# Designing a three-helix minibinder against Pelosinus MazG

A tyrosine stands out on the surface targeted here: a broad aromatic ring with a polar tip, set among greasy side chains and a few charged ones. It belongs to MazG nucleotide pyrophosphohydrolase from Pelosinus, and the binder is an 85-residue minibinder built from three helices.

No experiment lies behind what follows: the structures are computed, and each effect comes from comparing the interface scores a structure prediction model gave to two designs.

Target sequence: MNSKAELVELIQQLPEEKVAIAITLIKELQDKTESSEKTPDPIFDLMKAVIYAMNNSLYDLSIEAGRKEEKVLANRLESYRKRVSEAWEVYKK
Starting binder: EEEEEEEEEDEEEREERRRRNRFVLLLLVILLAAVALGGDDEAIERLIKIAAKNKPYMTDAQRELFDVAIEAYKTRPEFRKKNSD

Structure prediction before any mutation:
């Protein structure tokens, strides 16, 4: 089964508002793939920004959980932050 | 010992792999952004289901990011639900 065909099925299962957003992003990727050999990959740049935002959010939540004496939760959130950082380092290589 | 005739097949596989990587990466970008920015629970759950069907196509790093996103999503509802429905 081709990934393109699977995407169409996924779009049919999503709410139309979210489908429209996903289609727009995918169309931009398809158009830029033809001319983006010279430019950095825009999805990679978005992932980098999202990874940074996720780490900051996990850090803040871990601190808040620690202040509320939820040590198991705080440790789990810190573990997630470390895992995100490690996975990102492997991926970007 | 290397065969040049198989380079054409490698190029086609590289193109398919690039398309699959971009598709999976796009799914992960959307999922991670929704979790980090507080997207709707229904949207996040649908994205998780869609990405899970594509988990065999993920690299180890992508799978780890996917797994952490799910765990973070499950953990964050306690902090987001300070506002009662």
């Amino acid at each position: 089964m081709n990934s393109k065909a699977e995407l169409v099925e996924l779009i049919q299962q999503l709410p139309e508002e979210k489908v429209a957003i996903a289609i727009t992003l995918i169309k931009e990727l398809q158009d830029k793939t033809e001319s983006s050999e010279k430019t950095p990959d825009p999805i990679f740049d978005l992932m980098k920004a999202v990874i940074y935002a996720m780490n900051n959010s996990l850090y803040d939540l871990s601190i808040e959980a620690g202040r509320k004496e939820e040590k198991v939760l705080a440790n789990r959130l810190e573990s997630y932050r470390k895992r995100v950082s490690e996975a990102w380092e492997v991926y970007k290589k | 010992e290397e065969e040049e005739e198989e380079e054409e097949e490698d190029e086609e596989e590289r193109e398919e792999r690039r398309r699959r990587n971009r598709f999976v990466l796009l799914l992960l970008v959307i999922l991670l952004a929704a979790v980090a920015l507080g997207g709707d629970d229904e949207a996040i759950e649908r994205l998780i289901k869609i990405a899970a069907k594509n988990k065999p196509y993920m690299t180890d790093a992508q799978r780890e990011l996917f797994d952490v996103a799910i765990e973070a999503y499950k953990t964050r509802p306690e902090f987001r639900k300070k506002n009662s429905d």

The tyrosine is the target's Tyr80. In the starting model, the binder's helix 3 covers it with Val68, Glu71, Ala72 and Thr75, while Leu65 on the same helix reaches the target's Ile51, Val84 and Ala87. Helix 1 runs over the target's Met47, Val50 and Met54, and its Arg22 forms a salt bridge with the target's Asp41. Each step below altered the running best, meaning the best design so far.

1. The first step was Asn83His, near the end of the binder's helix 3. The new design scored above the start and became the running best. Asn83 had made no steady contact with the target, whereas His83 rested against the target's Glu64 and Lys68. The larger aromatic side chain probably helped simply by reaching a surface that asparagine had left alone.

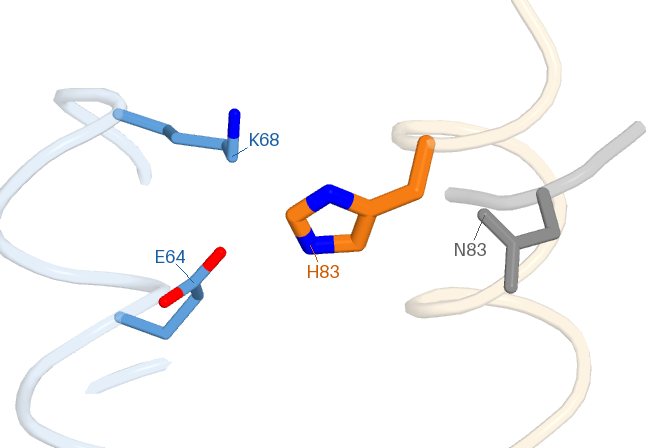
The Asn83His substitution, with the old side chain in gray, the new one in orange and the target's Glu64 and Lys68 in blue. Only one of the repeated predictions is pictured each time, with dashes for its possible hydrogen bonds; the discussion ignores those that don't recur across predictions.

2. Next came Leu65Val, in the binder's helix 3. Predicted affinity fell sharply, and the substitution was dropped. Leu65 had packed against the target's Ile51, Val84 and Ala87; with valine, the model could no longer place the binder with confidence. Valine is just as greasy but smaller, so lost reach into this hydrophobic patch is a plausible cause.

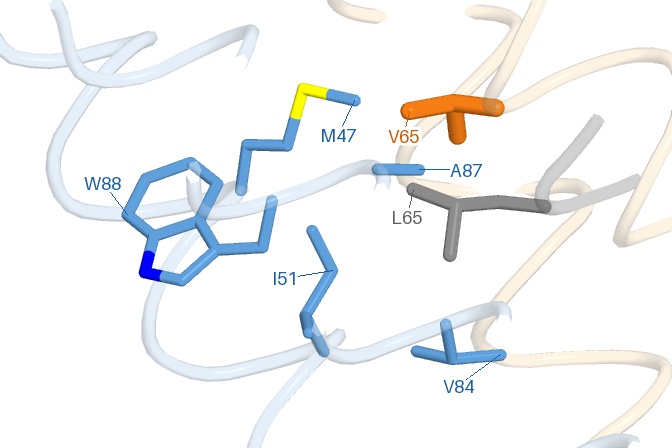
The Leu65Val substitution, with the target's Met47, Ile51, Val84, Ala87 and Trp88.

3. Arg22Gln changed a residue on the binder's helix 1. The result scored far below the running best, which stayed as it was. Arg22 had paired with the target's Asp41 and lain against its Ile43, and the model gave no reliable placement once it was gone. Glutamine is polar but uncharged, so it cannot replace the salt bridge, which likely explains much of the loss.

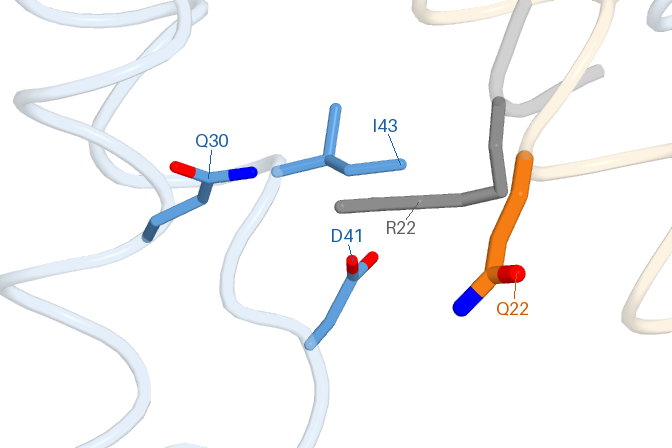
The Arg22Gln substitution, with the target's Gln30, Asp41 and Ile43.

4. This step combined Leu37Ala/Ala43Phe/Lys49Ala/Glu78Ala, spread over all three binder helices. The modelled interface deteriorated badly, and none of the four was kept. Leu37 and Lys49 had no steady target contact, and Ala43 only grazed the target's Leu14. Glu78 had held a salt bridge with the target's Arg76, which alanine cannot form; that may have contributed, but the step cannot separate the four.

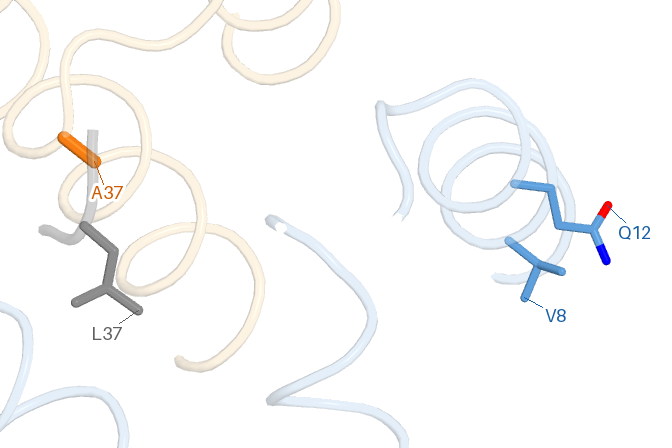
The Leu37Ala substitution, with the target's Val8 and Gln12.

5. Leu37Gln, near the end of the binder's helix 1, was tried alone. Predicted affinity dropped a long way, and the running best was retained. Leu37 had touched nothing steadily on the target, and the glutamine version had no trustworthy pose to inspect. The contacts therefore do not explain the loss.

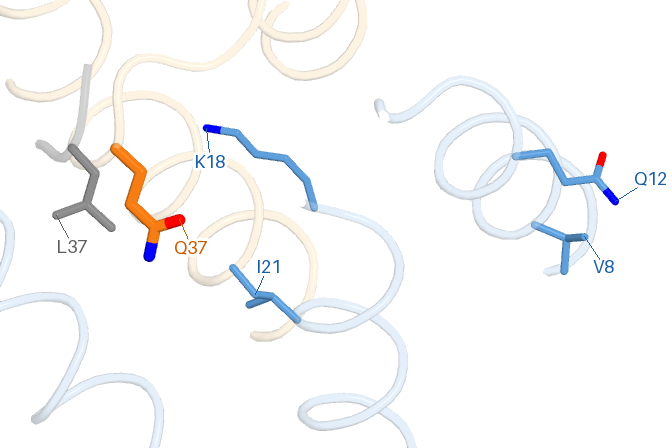
The Leu37Gln substitution, with the target's Val8, Gln12, Lys18 and Ile21.

6. Ala36Asn/Lys82Arg paired a change on the binder's helix 1 with one on helix 3. It scored far below the running best and was set aside. Ala36 had nestled against the target's Ala53 and Met54, and its backbone hydrogen-bonded to the target's Ser57. Lys82 had paired with the target's Glu70, a role arginine's like charge could also fill. The bulkier, polar asparagine looks the likelier problem, though the two were not tested apart.

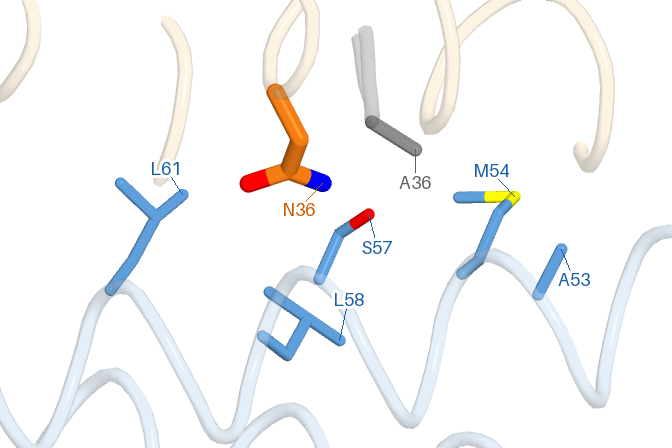
The Ala36Asn substitution, with the target's Ala53, Met54, Ser57, Leu58 and Leu61.

7. Ala72Val came next, on the face of the binder's helix 3 that meets Tyr80. The modelled interface improved, and Val72 was carried forward alongside His83. Alanine had touched only the target's Tyr80; valine reached both Tyr80 and Leu58. The added hydrophobic surface seems to have outweighed the loss of a salt bridge between the binder's Glu71 and the target's Arg83.

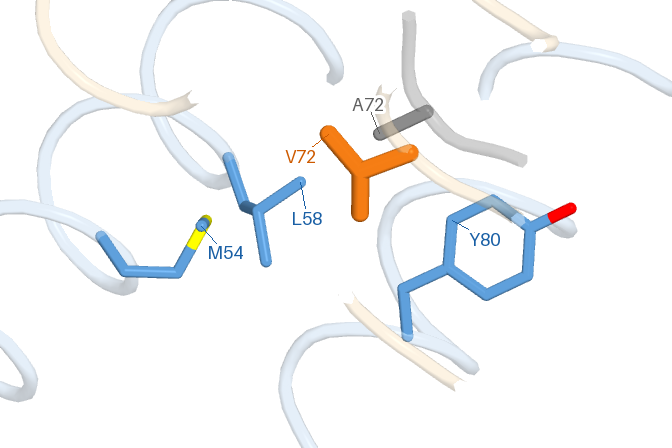
The Ala72Val substitution, with the target's Met54, Leu58 and Tyr80.

8. Leu47Lys put a charged residue on the binder's helix 2. Predicted affinity hardly moved, so the running best was left unchanged. Leu47 had packed against the target's Leu10, and Lys47 found no steady partner. That single greasy contact was apparently worth little in this model.

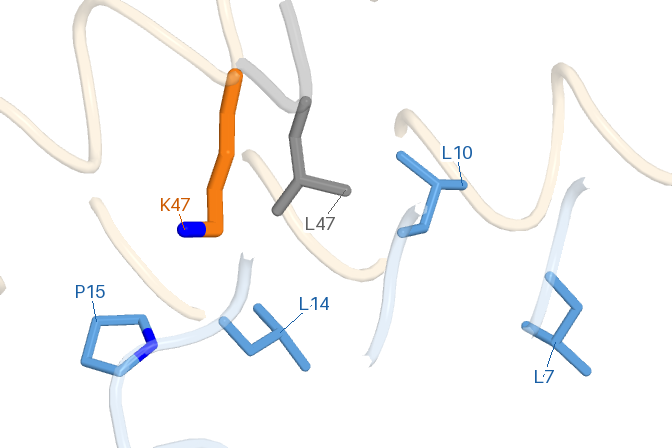
The Leu47Lys substitution, with the target's Leu7, Leu10, Leu14 and Pro15.

9. Phe23Asn/Leu28Met/Leu37Val/Asp67Trp altered three positions on the binder's helix 1 and one on helix 3. The combination scored far below the running best and was rejected, with no dependable pose. Phe23 had packed on the target's Ser3 and Leu7, and Leu37 on its Ile21, while Leu28 and Asp67 had only light contacts with Met47 and Arg83. Small, polar asparagine is a poor stand-in for a phenylalanine ring, but the blame cannot be assigned to it alone.

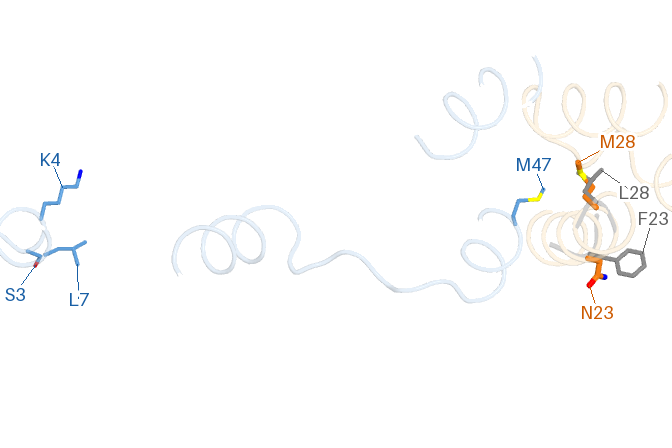
The Phe23Asn and Leu28Met substitutions, with the target's Ser3, Lys4, Leu7 and Met47.

10. Val29Met/Gly39Glu/Glu64Val/Glu71Ile touched the binder's helix 1, a loop and helix 3. The modelled interface deteriorated severely, and all four were discarded. Val29 had packed on the target's Leu46 and Met47, Glu71 on Tyr80, and Gly39 had lightly met Lys18. Glu64 had formed a salt bridge with the target's Arg83 as well as packing on Ala87. Valine cannot keep that charge pairing, one possible reason among several for the loss.

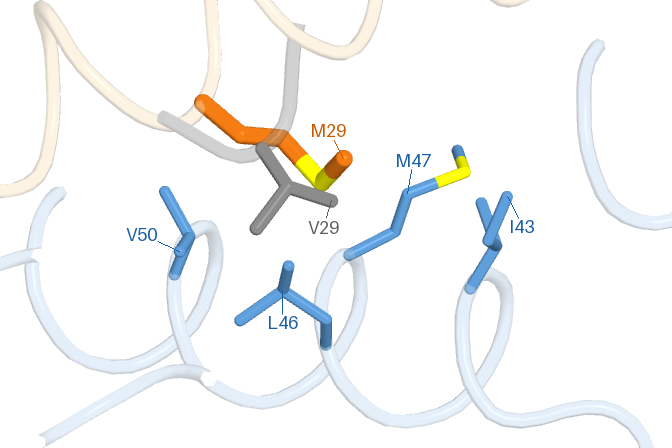
The Val29Met substitution, with the target's Ile43, Leu46, Met47 and Val50.

11. Leu25Ala/Ala43Phe shrank a side chain on the binder's helix 1 and enlarged one on helix 2. The pair scored above the running best, and both were carried forward. Ala25 kept only faint contact with the target's Ile43, Met47 and Tyr91, where leucine had packed firmly. Phe43, by contrast, packed on the target's Leu10 and Leu14, where alanine had merely brushed Leu14. The new aromatic surface may have paid for the leucine, though neither change was tested alone.

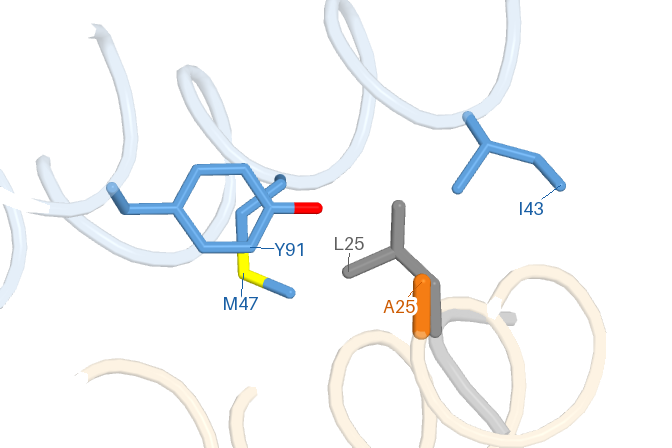
The Leu25Ala substitution, with the target's Ile43, Met47 and Tyr91.

12. Glu1Ser/Val29Ala/Gly39Arg/His83Glu changed both loop and helix positions in the binder. Predicted affinity rose, and all four joined the running best. Ala29 still packed on the target's Leu46 and Met47 but gave up Val50. Neither residue 1 nor the new Arg39 and Glu83 made a steady contact, and His83 had by then only grazed the target's Glu64 and Lys68. Leu32 and Ala33 gained packing on Met47, Met54 and Val50, perhaps because the smaller Ala29 left them more room. The step does not show which substitution helped.

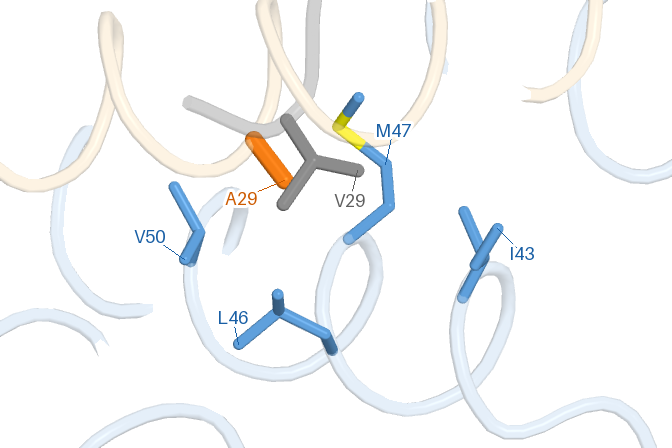
The Val29Ala substitution, with the target's Ile43, Leu46, Met47 and Val50.

13. Ile30Thr/Arg39Lys/Gln62Ser/Glu71Asp was another spread of four across the binder. It scored level with the running best, which was kept. Thr30 now packed on the target's Leu7 and Ile11, and Lys39 on its Leu14, while Ser62 held Tyr91 more weakly than Gln62 had. Asp71 stayed against Tyr80 and, still acidic, paired with the target's Arg83. Gains and losses seem to have cancelled.

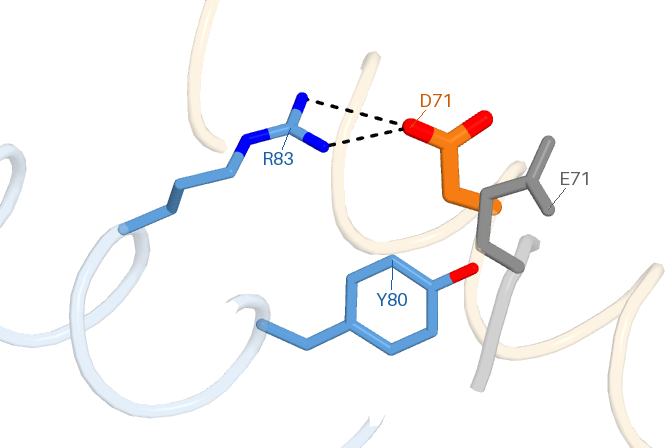
The Glu71Asp substitution, with the target's Tyr80 and Arg83.

14. Arg76Leu replaced a charged residue on the binder's helix 3. Predicted affinity fell, though not drastically, and the substitution was not kept. Neither side chain made a steady target contact, and the binder's Phe79 even gained packing on the target's Ala65 and Leu73. The binder's Glu83 did come close to the target's Glu64, a like-charge approach that may have cost something, but the contacts give no full explanation.

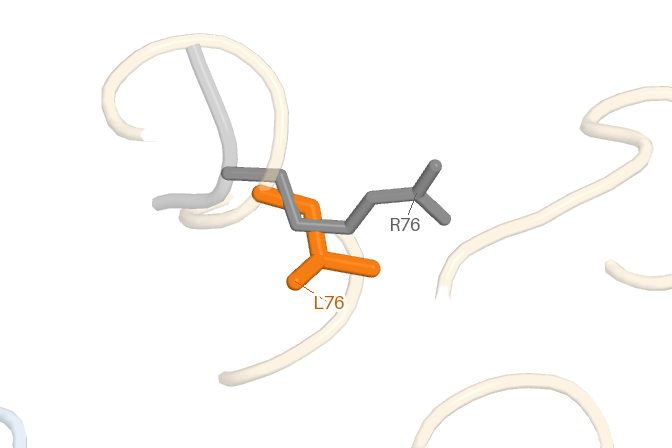
The Arg76Leu substitution in the binder, where no target residue is close enough to be drawn.

15. Ala61Phe placed a large ring near the start of the binder's helix 3. The modelled interface deteriorated greatly, so Ala61 was retained. The alanine had packed neatly on the target's Val90 and Tyr91; with phenylalanine, no convincing placement emerged. The likeliest reason is size, since a close contact suited to alanine may have no space for a ring.

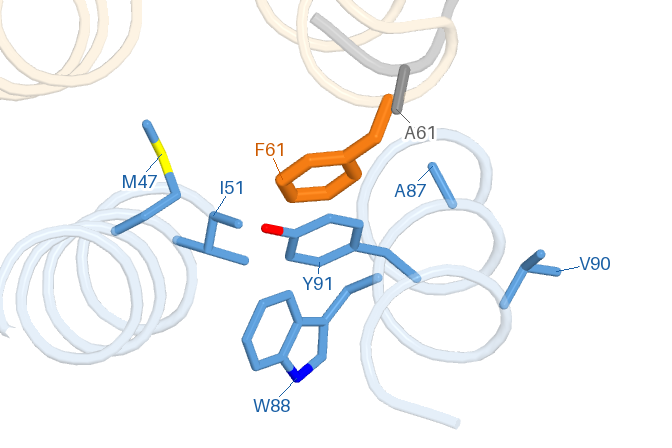
The Ala61Phe substitution, with the target's Met47, Ile51, Ala87, Trp88, Val90 and Tyr91.

16. Leu37Ala/Lys82Arg combined a trim on the binder's helix 1 with a swap of one basic residue for another on helix 3. Predicted affinity was essentially unchanged, and the running best stood. Residue 37 had no steady target contact before or after. Lys82 had packed on the target's Lys68, whereas Arg82 formed a salt bridge with its Glu70. That gain may have been offset by the lost hydrogen bond between the binder's Thr75 and the target's Arg76.

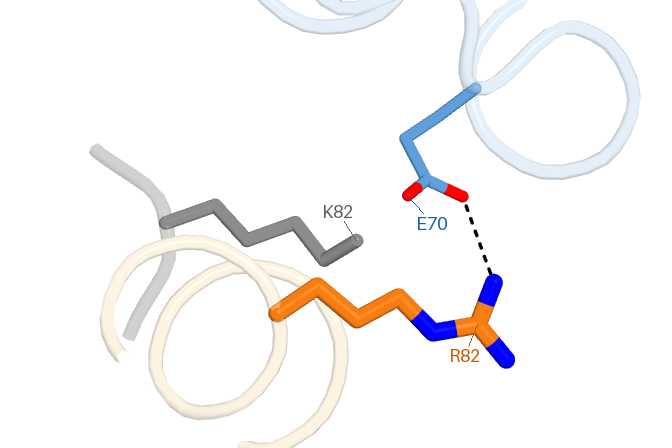
The Lys82Arg substitution, with the target's Glu70.

17. Arg22Ile/Phe43Tyr/Arg46Phe/Lys82Glu altered all three helices of the binder. The result scored far below the running best and was rejected. The binder shifted on the target, and none of the four new side chains held a steady contact. Gone were Arg22's salt bridge with Asp41, the packing of Phe43 on Leu14 and of Arg46 on Leu10, and Lys82's contact with Lys68. Uncharged isoleucine cannot pair with Asp41, which fits the earlier glutamine result, but the other three changes may share the blame.

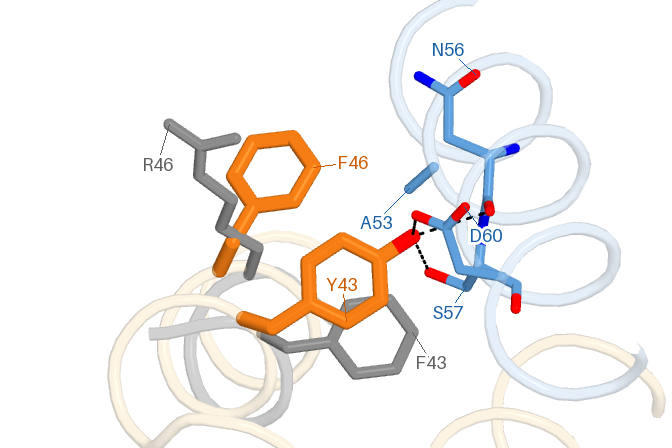
The Phe43Tyr and Arg46Phe substitutions, with the target's Ala53, Asn56, Ser57 and Asp60.

18. Thr75Asp/Arg76Leu changed neighbouring residues on the binder's helix 3. The pair scored below the running best, by a clear but moderate margin, and was not adopted. Thr75 had hydrogen-bonded to the target's Arg76 and Tyr80 and packed on that ring; Asp75 kept only a backbone hydrogen bond to Arg76. Leu76 gained packing on the target's Leu77 and Tyr80, but the binder's Val68 lost Tyr80 and its Glu78 lost the salt bridge with Arg76. Weaker cover of Tyr80 may have contributed, yet Arg76Leu had already scored lower alone.

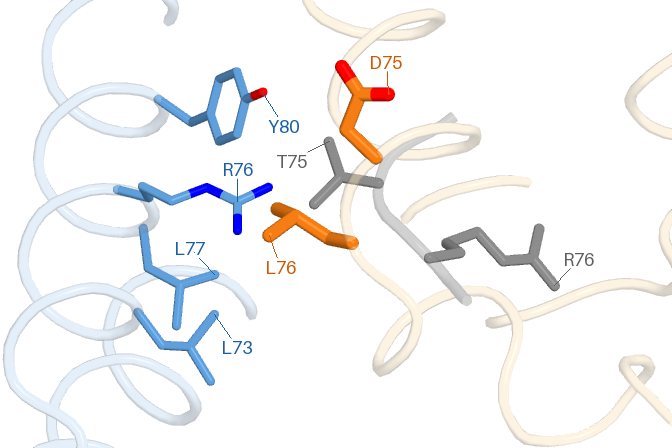
The Thr75Asp and Arg76Leu substitutions, with the target's Leu73, Arg76, Leu77 and Tyr80.

The overall best is therefore the design from step 12, which scored far above the start. It carries Glu1Ser, Leu25Ala, Val29Ala, Gly39Arg, Ala43Phe, Ala72Val and Asn83Glu, the last reached by way of histidine.

Final binder: SEEEEEEEEDEEEREERRRRNRFVALLLAILLAAVALGRDDEFIERLIKIAAKNKPYMTDAQRELFDVAIEVYKTRPEFRKKESD

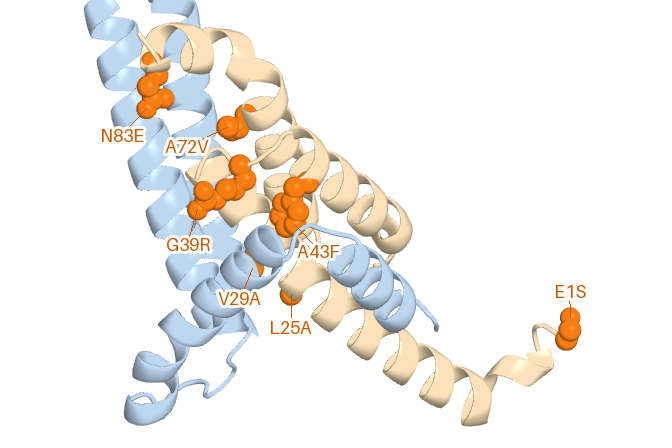
The whole final complex, with the target in pale blue, the binder in pale orange and the side chains that differ from the start as orange spheres.

What does this target want from a binder? The predictions favor a basic residue at position 22, facing the target's Asp41: glutamine alone was very costly, and isoleucine failed in company. They favor leucine at 65, where even valine fell short, and a small residue at 61, where phenylalanine did badly. At 72, valine covers Tyr80 and Leu58 better than alanine does.

Other lessons are softer because the changes came in groups. Small, nonpolar residues look sensible at 29 and 36 on helix 1, and an aromatic one at 23. Phenylalanine at 43 appeared in one failed group and one successful one, so its value depends on context or on its companions. Acidic residues at 64, 71 and 78 suit the target's Arg83 and Arg76, and aspartate at 71 was tolerated within a neutral group. Threonine at 75 also seems worth keeping.

Some positions call for caution rather than a rule. Leucine at 76 lowered the score without a clear contact to blame. Glutamine at 37 was harmful, while alanine there passed unnoticed beside Lys82Arg. Position 47 appears free to vary, at least to lysine. On this evidence, the things to avoid are losing the charge opposite Asp41, trimming Leu65 and crowding Ala61.